# Reading a minibinder's interface with an Activator of Hsp90 ATPase homologue

The target is an Activator of Hsp90 ATPase homologue 1/2-like C-terminal domain-containing protein, and the sequence here may be one domain of it. Its site spans strands, loops and helical surface, mixing hydrophobic side chains with charged ones.

Target sequence: MVQKTKVNAPEGKQELTIIRDFDLPVVLVYKAYTEAEFVAQWMGTTVLKLENRNHGSYAFETSHEGQVMFKANGTIHKVIPDQEIVRTFEMEGMAMGVQLEFLHFEKVSHDKSKLTIQIVYKSEKHRAEQLKLPFAYGLNRAHDKLEEILTDVK

Starting minibinder, 73 residues: GETRLEREFYRMLRKVARARGEPPPSRAEAKMLYRFFLAFIEDGEVEDDPASIRFAMLYLLFMVLGLPPLLPD

In silico complex, binder last:
């Protein structure tokens, strides 16, 4: 099966790039990343807070049968509606540590868009911890869910 | 053949995919995910009891694959 979400992680770098084409208007992809209702659905998580604004913060918690499976949090440095989010992200307690993310939302046409995410880790070693996980496969499935959910909105 | 743990992992993958309304992973994809799971439980020093192994399995599925916790116990 060909994955639409692609990850480019050049050897010897402390960064990687994620690229995904969506059959959605860019406004909806941006909403999916910035509105708690949508984030909760396509990420399968509880949104504890999501302040989508310059210098806002966010936190997610995923639980199963009363047990916390994982937590994530971050701060938002800058947002440009429908175009860009610059934020930190950290999966709490994981070895890859805090990362800086540049999310770029690009209009391709009225019903097609492209998301590009550049992620910068603290070091090559920290990125290597991320690459031990099959996150590209999981993120692609989550992005497919995002597209399904938001297609029903438009 | 497949070990008992491997069969349980594939069963869980299929259940989660069905709960999401998605086709199950291919055989090759499932094997790839199982190898990550084995590395995850070894690196995390997960206890060898059934409950701890099940928790690690669900943890990997929710944390790295973005799958919702839709499966009943």
């Amino acid at each position: 099966m060909v994955q639409k979400t692609k990850v480019n992680a050049p050897e010897g770098k402390q960064e990687l790039t994620i690229i995904r084409d969506f059959d959605l208007p860019v406004v909806l992809v941006y909403k999916a990343y910035t509105e708690a209702e949508f984030v909760a659905q396509w990420m399968g998580t509880t949104v504890l807070k999501l302040e989508n604004r310059n210098h806002g913060s966010y936190a997610f918690e995923t639980s199963h049968e009363g047990q916390v499976m994982f937590k994530a949090n971050g701060t938002i440095h800058k947002v440009i509606p429908d175009q860009e989010i610059v934020r930190t992200f950290e999966m709490e307690g994981m070895a890859m540590g805090v990362q800086l993310e540049f999310l770029h939302f690009e209009k391709v046409s009225h019903d097609k868009s492209k998301l590009t995410i550049q992620i910068v880790y603290k070091s090559e070693k920290h990125r290597a911890e991320q690459l031990k996980l099959p996150f590209a496969y999981g993120l692609n499935r989550a992005h497919d869910k995002l597209e399904e959910i938001l297609t029903d909105v438009k | 053949g497949e070990t008992r743990l491997e069969r349980e992992f594939y069963r869980m993958l299929r259940k989660v995919a069905r709960a999401r309304g998605e086709p199950p992973p291919s055989r090759a994809e499932a094997k790839m995910l199982y190898r990550f799971f084995l590395a995850f439980i070894e690196d995390g020093e997960v206890e060898d009891d059934p409950a701890s192994i099940r928790f690690a399995m669900l943890y990997l599925l929710f944390m790295v694959l973005g799958l919702p916790p839709l499966l009943p116990d």

At the start, the binder's helix 2 lies against target K132, L133, P134 and Y137, while helix 3 reaches from target P134 to the strand residues M69 and F70. All structures and outcomes here are computed predictions, and none comes from an experiment.

Each candidate carries substitutions in the binder and is compared with its parent, the best design so far.

## The tail and the target's strands

Binder L67 and L70, in the C-terminal tail, make no steady contact with the target. What happens with L67P and L70H?

The candidate is a far better predicted binder and becomes the parent. P67 rests against target T62 and H64, while H70 grazes target H64 and E65. Proline restricts the backbone and may hold the tail in place, though either substitution could be responsible.

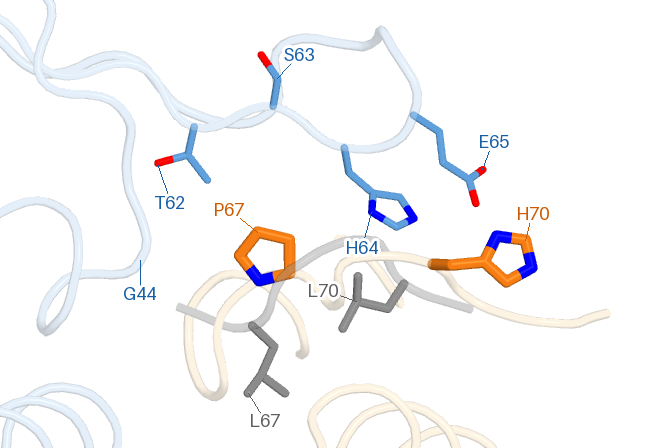
L67P and L70H near target T62, H64 and E65, with the old binder laid onto the new pose, old side chains gray, new ones orange and target residues blue. Throughout, dashed lines are the polar contacts of just the one model drawn; only those that persist from model to model count as bonds in the text.

In helix 3, F62 sits against target H64, M69 and F70. How does F62I fare?

The calculation favors it, and it is carried forward. I62 keeps the same neighbors, and binder H70 gains a hydrogen bond to target E65, although binder D43 now lies near the like-charged target E129. A smaller, branched side chain may fit these strands more comfortably than a ring.

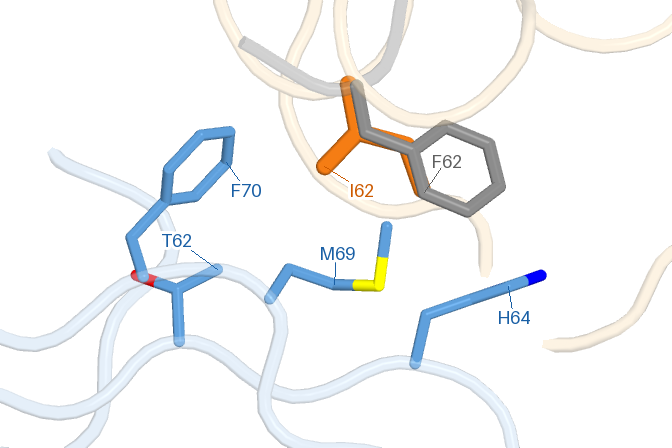
F62I beside target T62, H64, M69 and F70.

## Helices 2 and 3 around target K132 and P134

In helix 2, D43 forms a salt bridge with target K132 close to E129, while binder G44 has no steady partner. What do D43I and G44N do?

They give a far poorer predicted binder, so the parent stays. I43 meets target E129, K132 and L133, and N44 hydrogen-bonds to the backbone of target A95. However, the salt bridge is gone, binder L33 leaves target P134, and binder I62 leaves target M69. The local gains may come at the expense of the wider fit.

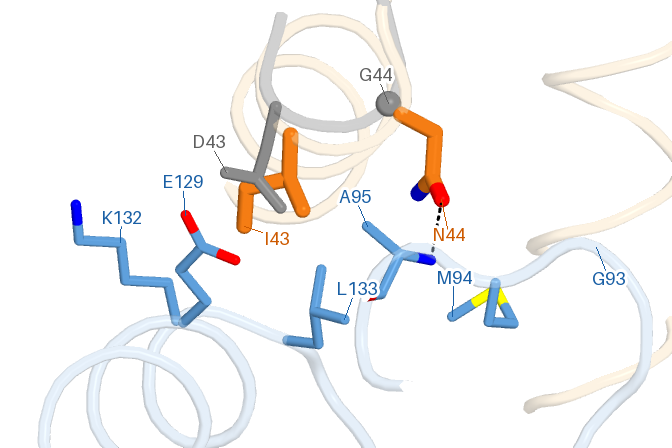
D43I and G44N near target M94, A95, E129 and K132, with the old binder laid onto the new pose.

Suppose the salt-bridging aspartate changes through D43S, and L60R replaces a helix 3 leucine that touches target P134. Which way does the prediction move?

It hardly moves, and neither substitution is kept. S43 has no lasting contact, while R60 hydrogen-bonds to the backbone of target K132. Either the salt bridge matters little or other changes offset its loss.

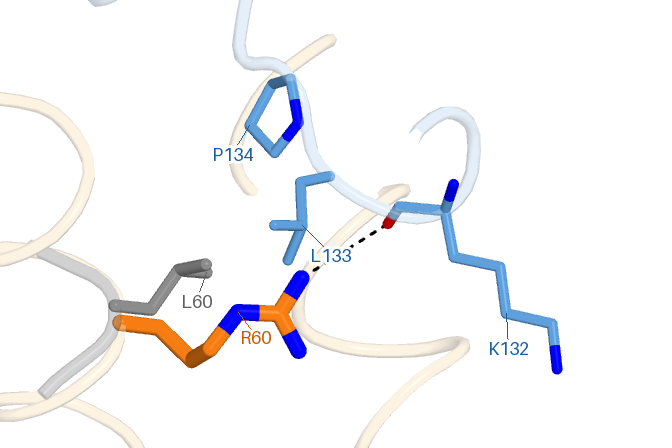
L60R beside target K132, L133 and P134.

Binder L33 covers target P134 and Y137, L58 brushes target M69, L60 touches target P134, and L71 makes a backbone hydrogen bond with target E65. What follows from L33D, L58I, L60F and L71K?

The calculation strongly disfavors the set and cannot place the binder reliably. Putting aspartate's charge against proline and tyrosine rings is a plausible cost, but there are no dependable contacts to confirm it.

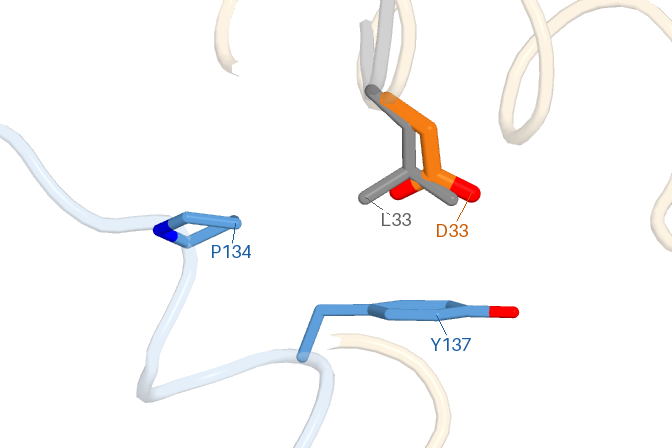
L33D beside target P134 and Y137, with the candidate laid onto the parent's pose.

Binder F36 lies over target K132, L133 and P134, and binder Y59 over target M69, F70 and M94. What if F36S and Y59Q join D43I and G44N, which again replace the salt-bridging aspartate and the unengaged glycine?

This is a better predicted binder, and all four substitutions pass into the parent. S36, Q59 and N44 hydrogen-bond to the target backbone at K132, M69 and A95, respectively. Binder I43 rests on target E129 and L133.

D43I and G44N alone were strongly disfavored in the same parent, so F36S, Y59Q or both account for the reversal. Perhaps trading bulky rings for smaller polar groups lets the helices settle in a way that suits the pair.

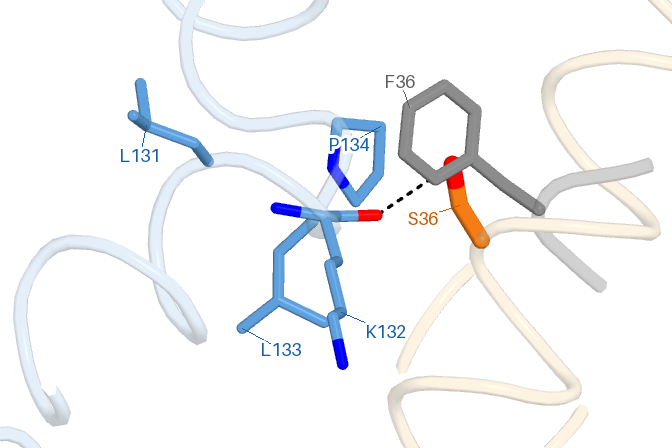
F36S among target L131, K132, L133 and P134.

## The central patch and its borders

Binder A39 skims target K132 and L133, F40 contacts target M94 and L133, and L71 has its backbone bond with target E65. Binder V64 sits on target P134 and Y137, with a backbone hydrogen bond to R141. How do A39Y, F40M, V64R and L71Q fare?

The candidate is strongly disfavored and is dropped. Y39 reaches target E129 and K132, and R64 makes a backbone bond with target G138. But the pose shifts: M40 lacks the contact with target M94, Q71 disengages, and binder E29 and M32 leave target Y137. The larger residues may push the helices out of position.

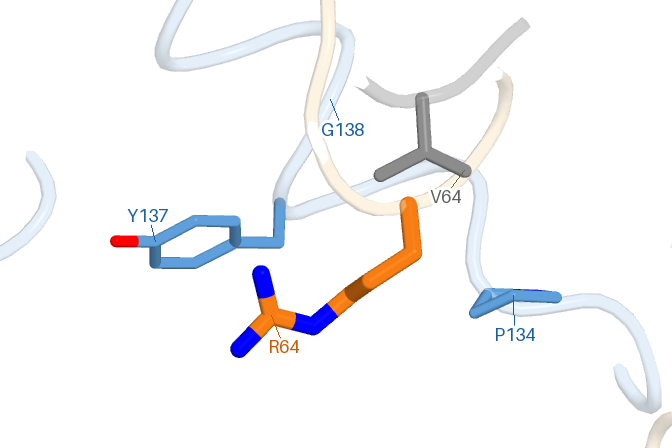
V64R beside target P134, Y137 and G138.

What about L71F alone, at the tail position whose backbone bonds with target E65?

Predicted binding is essentially unchanged, and leucine stays. F71 makes the same bond, which suggests that the main chain matters more here than the side chain.

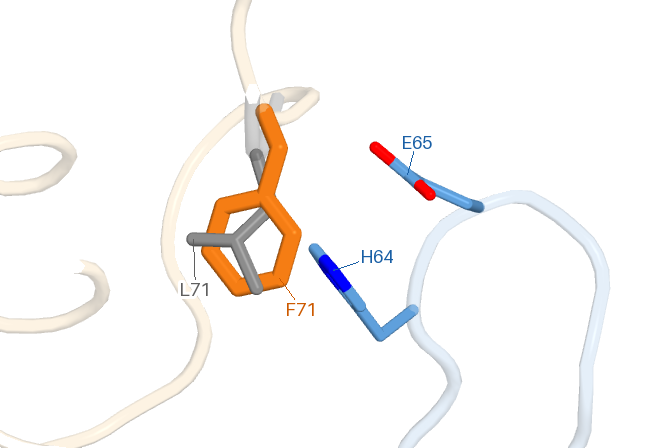
L71F near target H64 and E65.

Binder R20 lies near the like-charged target R141, L60 and V64 share target P134, and M63 nestles among target F70, M91 and M94. What comes of R20D, L60V, M63D and V64F?

The result is a much poorer predicted binder. D20 only grazes target R141, V60 loses touch, D63 retains only target F70, and F64 meets target P134 and F135. Binder E22 also loses its salt bridge to target R141. A carboxylate in a hydrophobic patch is a likely penalty, though it is not tested alone.

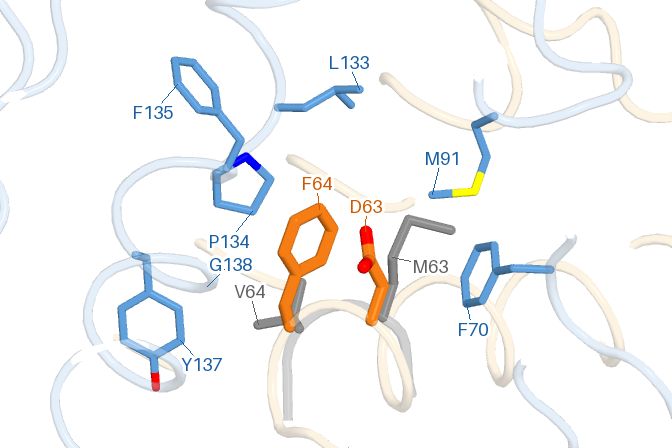
V64F and M63D with target F70, M91, P134, F135 and Y137.

Binder L33 touches both target P134 and Y137. What does the larger ring of L33F do there?

The calculation disfavors it. F33 keeps target Y137 but loses P134, and binder E29 slips off Y137. Both side chains are hydrophobic, so shape is the probable difference.

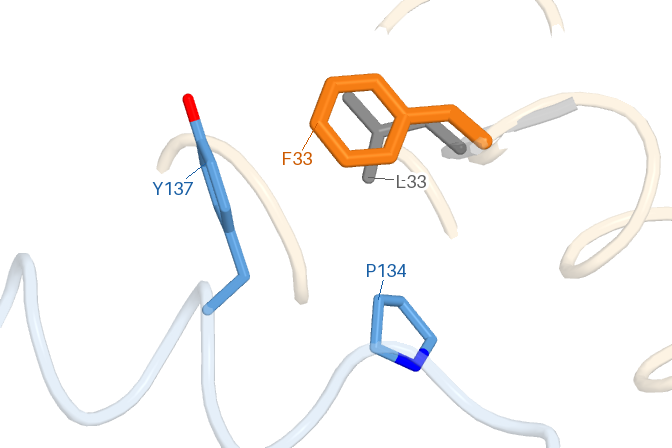
L33F beside target P134 and Y137.

Binder E29 contacts target M1 and Y137, Q59 bonds to the backbone of target M69, V64 covers target P134 and Y137, and H70 bonds to target E65. Where do E29F, Q59L, V64R and H70E lead?

They lead to a far poorer predicted binder with no trustworthy placement. Leucine cannot make glutamine's side-chain hydrogen bond, E70 could repel target E65, and arginine may crowd valine's place. Any of these might contribute.

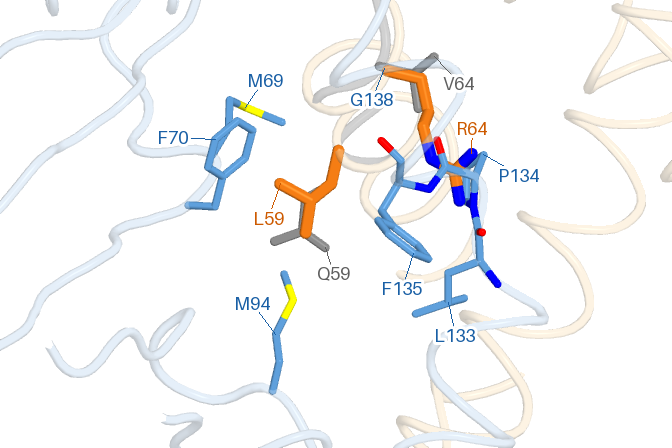
V64R and Q59L near target M69, F70, P134 and G138, with the candidate laid onto the parent's pose.

Binder E22 pairs with target R141, S36 bonds to the backbone of target K132, F40 lies on target M94 and L133, and P67 now touches target G44. What is the effect of E22D, S36A, F40I and P67A?

The calculation disfavors them heavily. D22 and A67 have no steady partners, A36 keeps target P134 without the hydrogen bond, and I40 scarcely reaches target L133. Every side chain is smaller, so several losses of reach may add up.

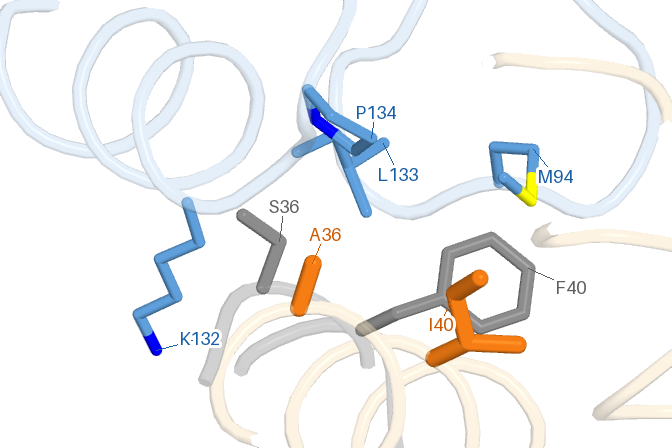
S36A and F40I with target M94, K132, L133 and P134.

Binder S36 touches target P134 as well as bonding to K132. How does S36N compare?

It comes out about level, and serine is retained. N36 preserves both interactions and also touches target L133. Either small hydrogen-bond donor appears to serve.

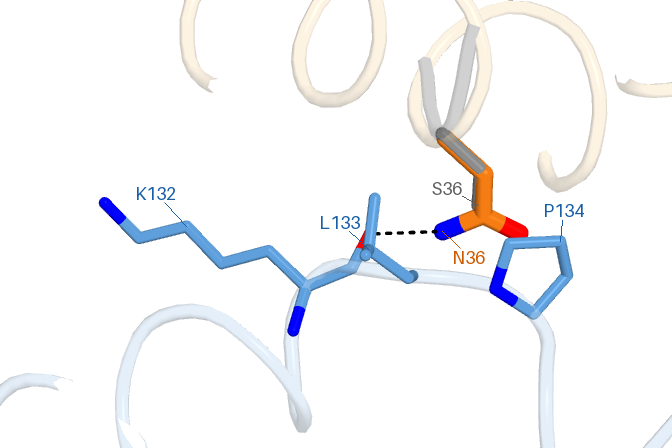
S36N beside target K132, L133 and P134.

Earlier in helix 2, E29 lies against target M1 and Y137. Does shortening it with E29D matter?

The calculation shows no real preference, so the parent stands. D29 keeps target Y137 and lets go of M1, suggesting that contact with the target's N-terminus adds little.

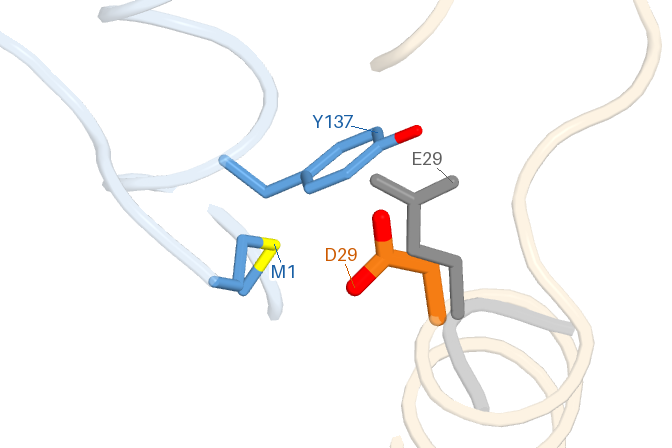
E29D with target M1 and Y137.

## The flanks at target R141 and M94

Binder V64 and L65 make backbone hydrogen bonds with target R141, while E29 touches target Y137 and Q59 bonds to target M69. What happens with E29L, Q59Y, V64D and L65D?

This is a far poorer predicted binder, and its pose is too uncertain to read. Acids near an arginine might look attractive, but valine also covers target P134 and Y137, where stripping water from a charge would probably be costly. The other substitutions may share the blame.

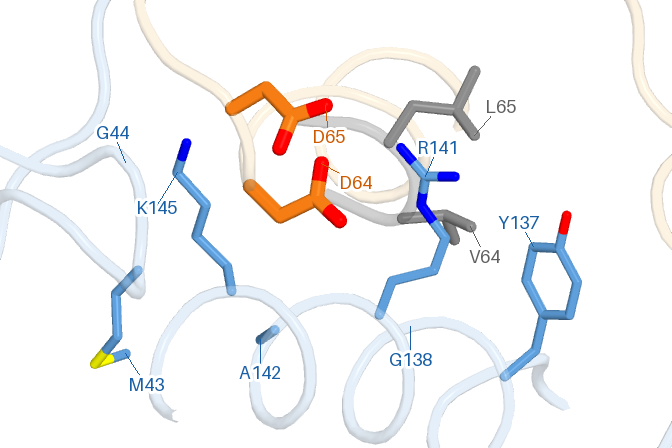
V64D and L65D near target Y137, G138, R141 and K145, with the candidate laid onto the parent's pose.

Binder N44 touches target M94 and bonds to the backbone of A95, while binder M63 contacts target F70, M91 and M94. How do N44I and M63L fare?

The pair is disfavored by the calculation. I44 loses the hydrogen bond and merely brushes target G93 and M94, and L63 holds only target F70. The cost may lie in losing the amide, methionine's flexible reach, or both.

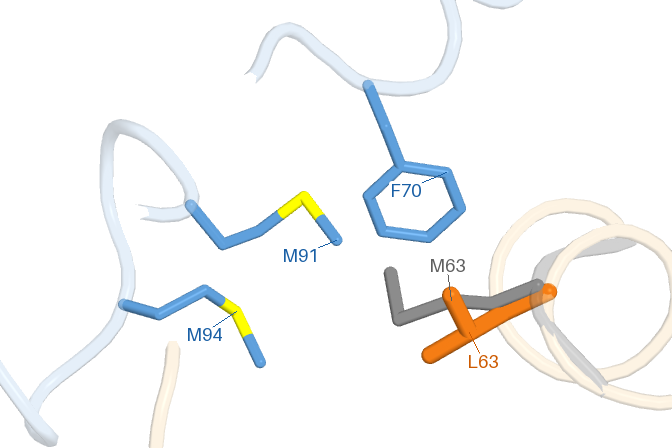
M63L beside target F70, M91 and M94.

Binder E22 forms its salt bridge with target R141, and binder L58 now rests on target M69. What do E22R and L58K bring?

Predicted binding is much poorer, and no reliable pose emerges. Plausibly R22 repels its former partner, while K58 brings charge to a hydrophobic contact.

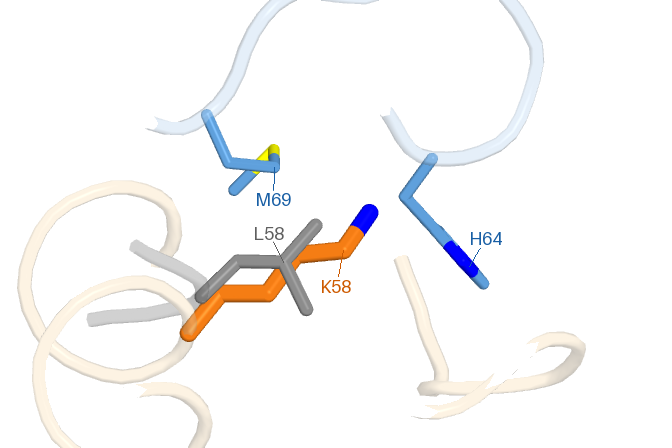
L58K near target H64 and M69, with the candidate laid onto the parent's pose.

In helix 1, R20 sits near the positive target R141, and in helix 2, I43 touches target E129 and L133. What is the balance of R20Q and I43V?

The candidate is a poorer predicted binder and is not kept. Q20 removes the like-charge pairing but finds no steady partner, V43 loses target L133, and binder V64 and L65 lose their backbone bonds with target R141. These losses seem to outweigh any relief from repulsion.

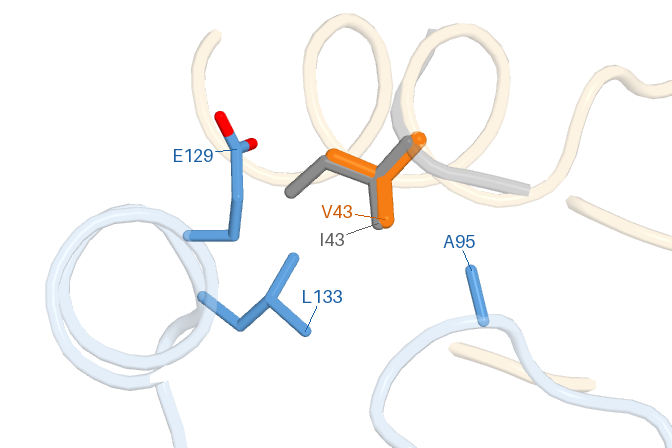
I43V with target A95, E129 and L133.

## The whole interface

The best design carries F36S, D43I, G44N, Y59Q, F62I, L67P and L70H. It is a far better predicted binder than the start, and its interface is modelled with confidence.

Its sequence: GETRLEREFYRMLRKVARARGEPPPSRAEAKMLYRSFLAFIEINEVEDDPASIRFAMLQLLIMVLGPPPHLPD

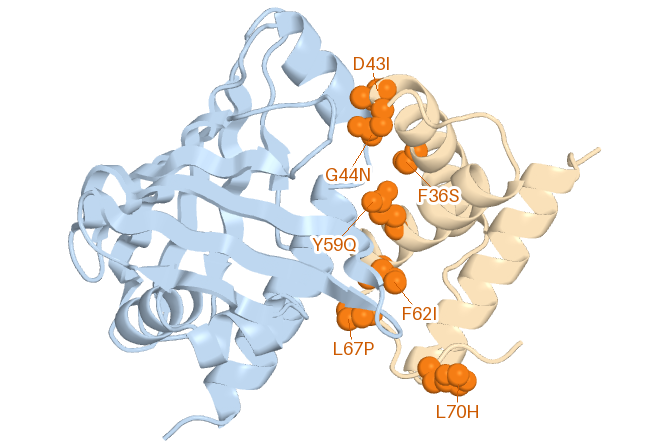
The final complex, with the target pale blue, the binder pale orange and side chains that differ from the start as orange spheres.

The predictions favor a hydrophobic center of well-fitted side chains: binder L33, L60 and V64 around target P134, binder F40 and I43 on target L133, and binder I62 and M63 around target F70. Single substitutions support leucine over phenylalanine at 33 and isoleucine over phenylalanine at 62. The other preferences are inferred from grouped changes.

Around that center, favored designs offer hydrogen-bond donors to the target's backbone, with serine or asparagine at binder position 36, asparagine at 44 and glutamine at 59. I43 and N44 are favored only in company with the changes at 36 and 59. The best design also keeps binder E22 and L65 against target R141, and P67 and H70 in its tail. Positions 29 and 71 tolerate aspartate and phenylalanine, respectively.

The predictions disfavor combinations that put charge at binder positions 33, 58, 63, 64 or 65, reverse the charge at 22, or shorten several contacting side chains at once.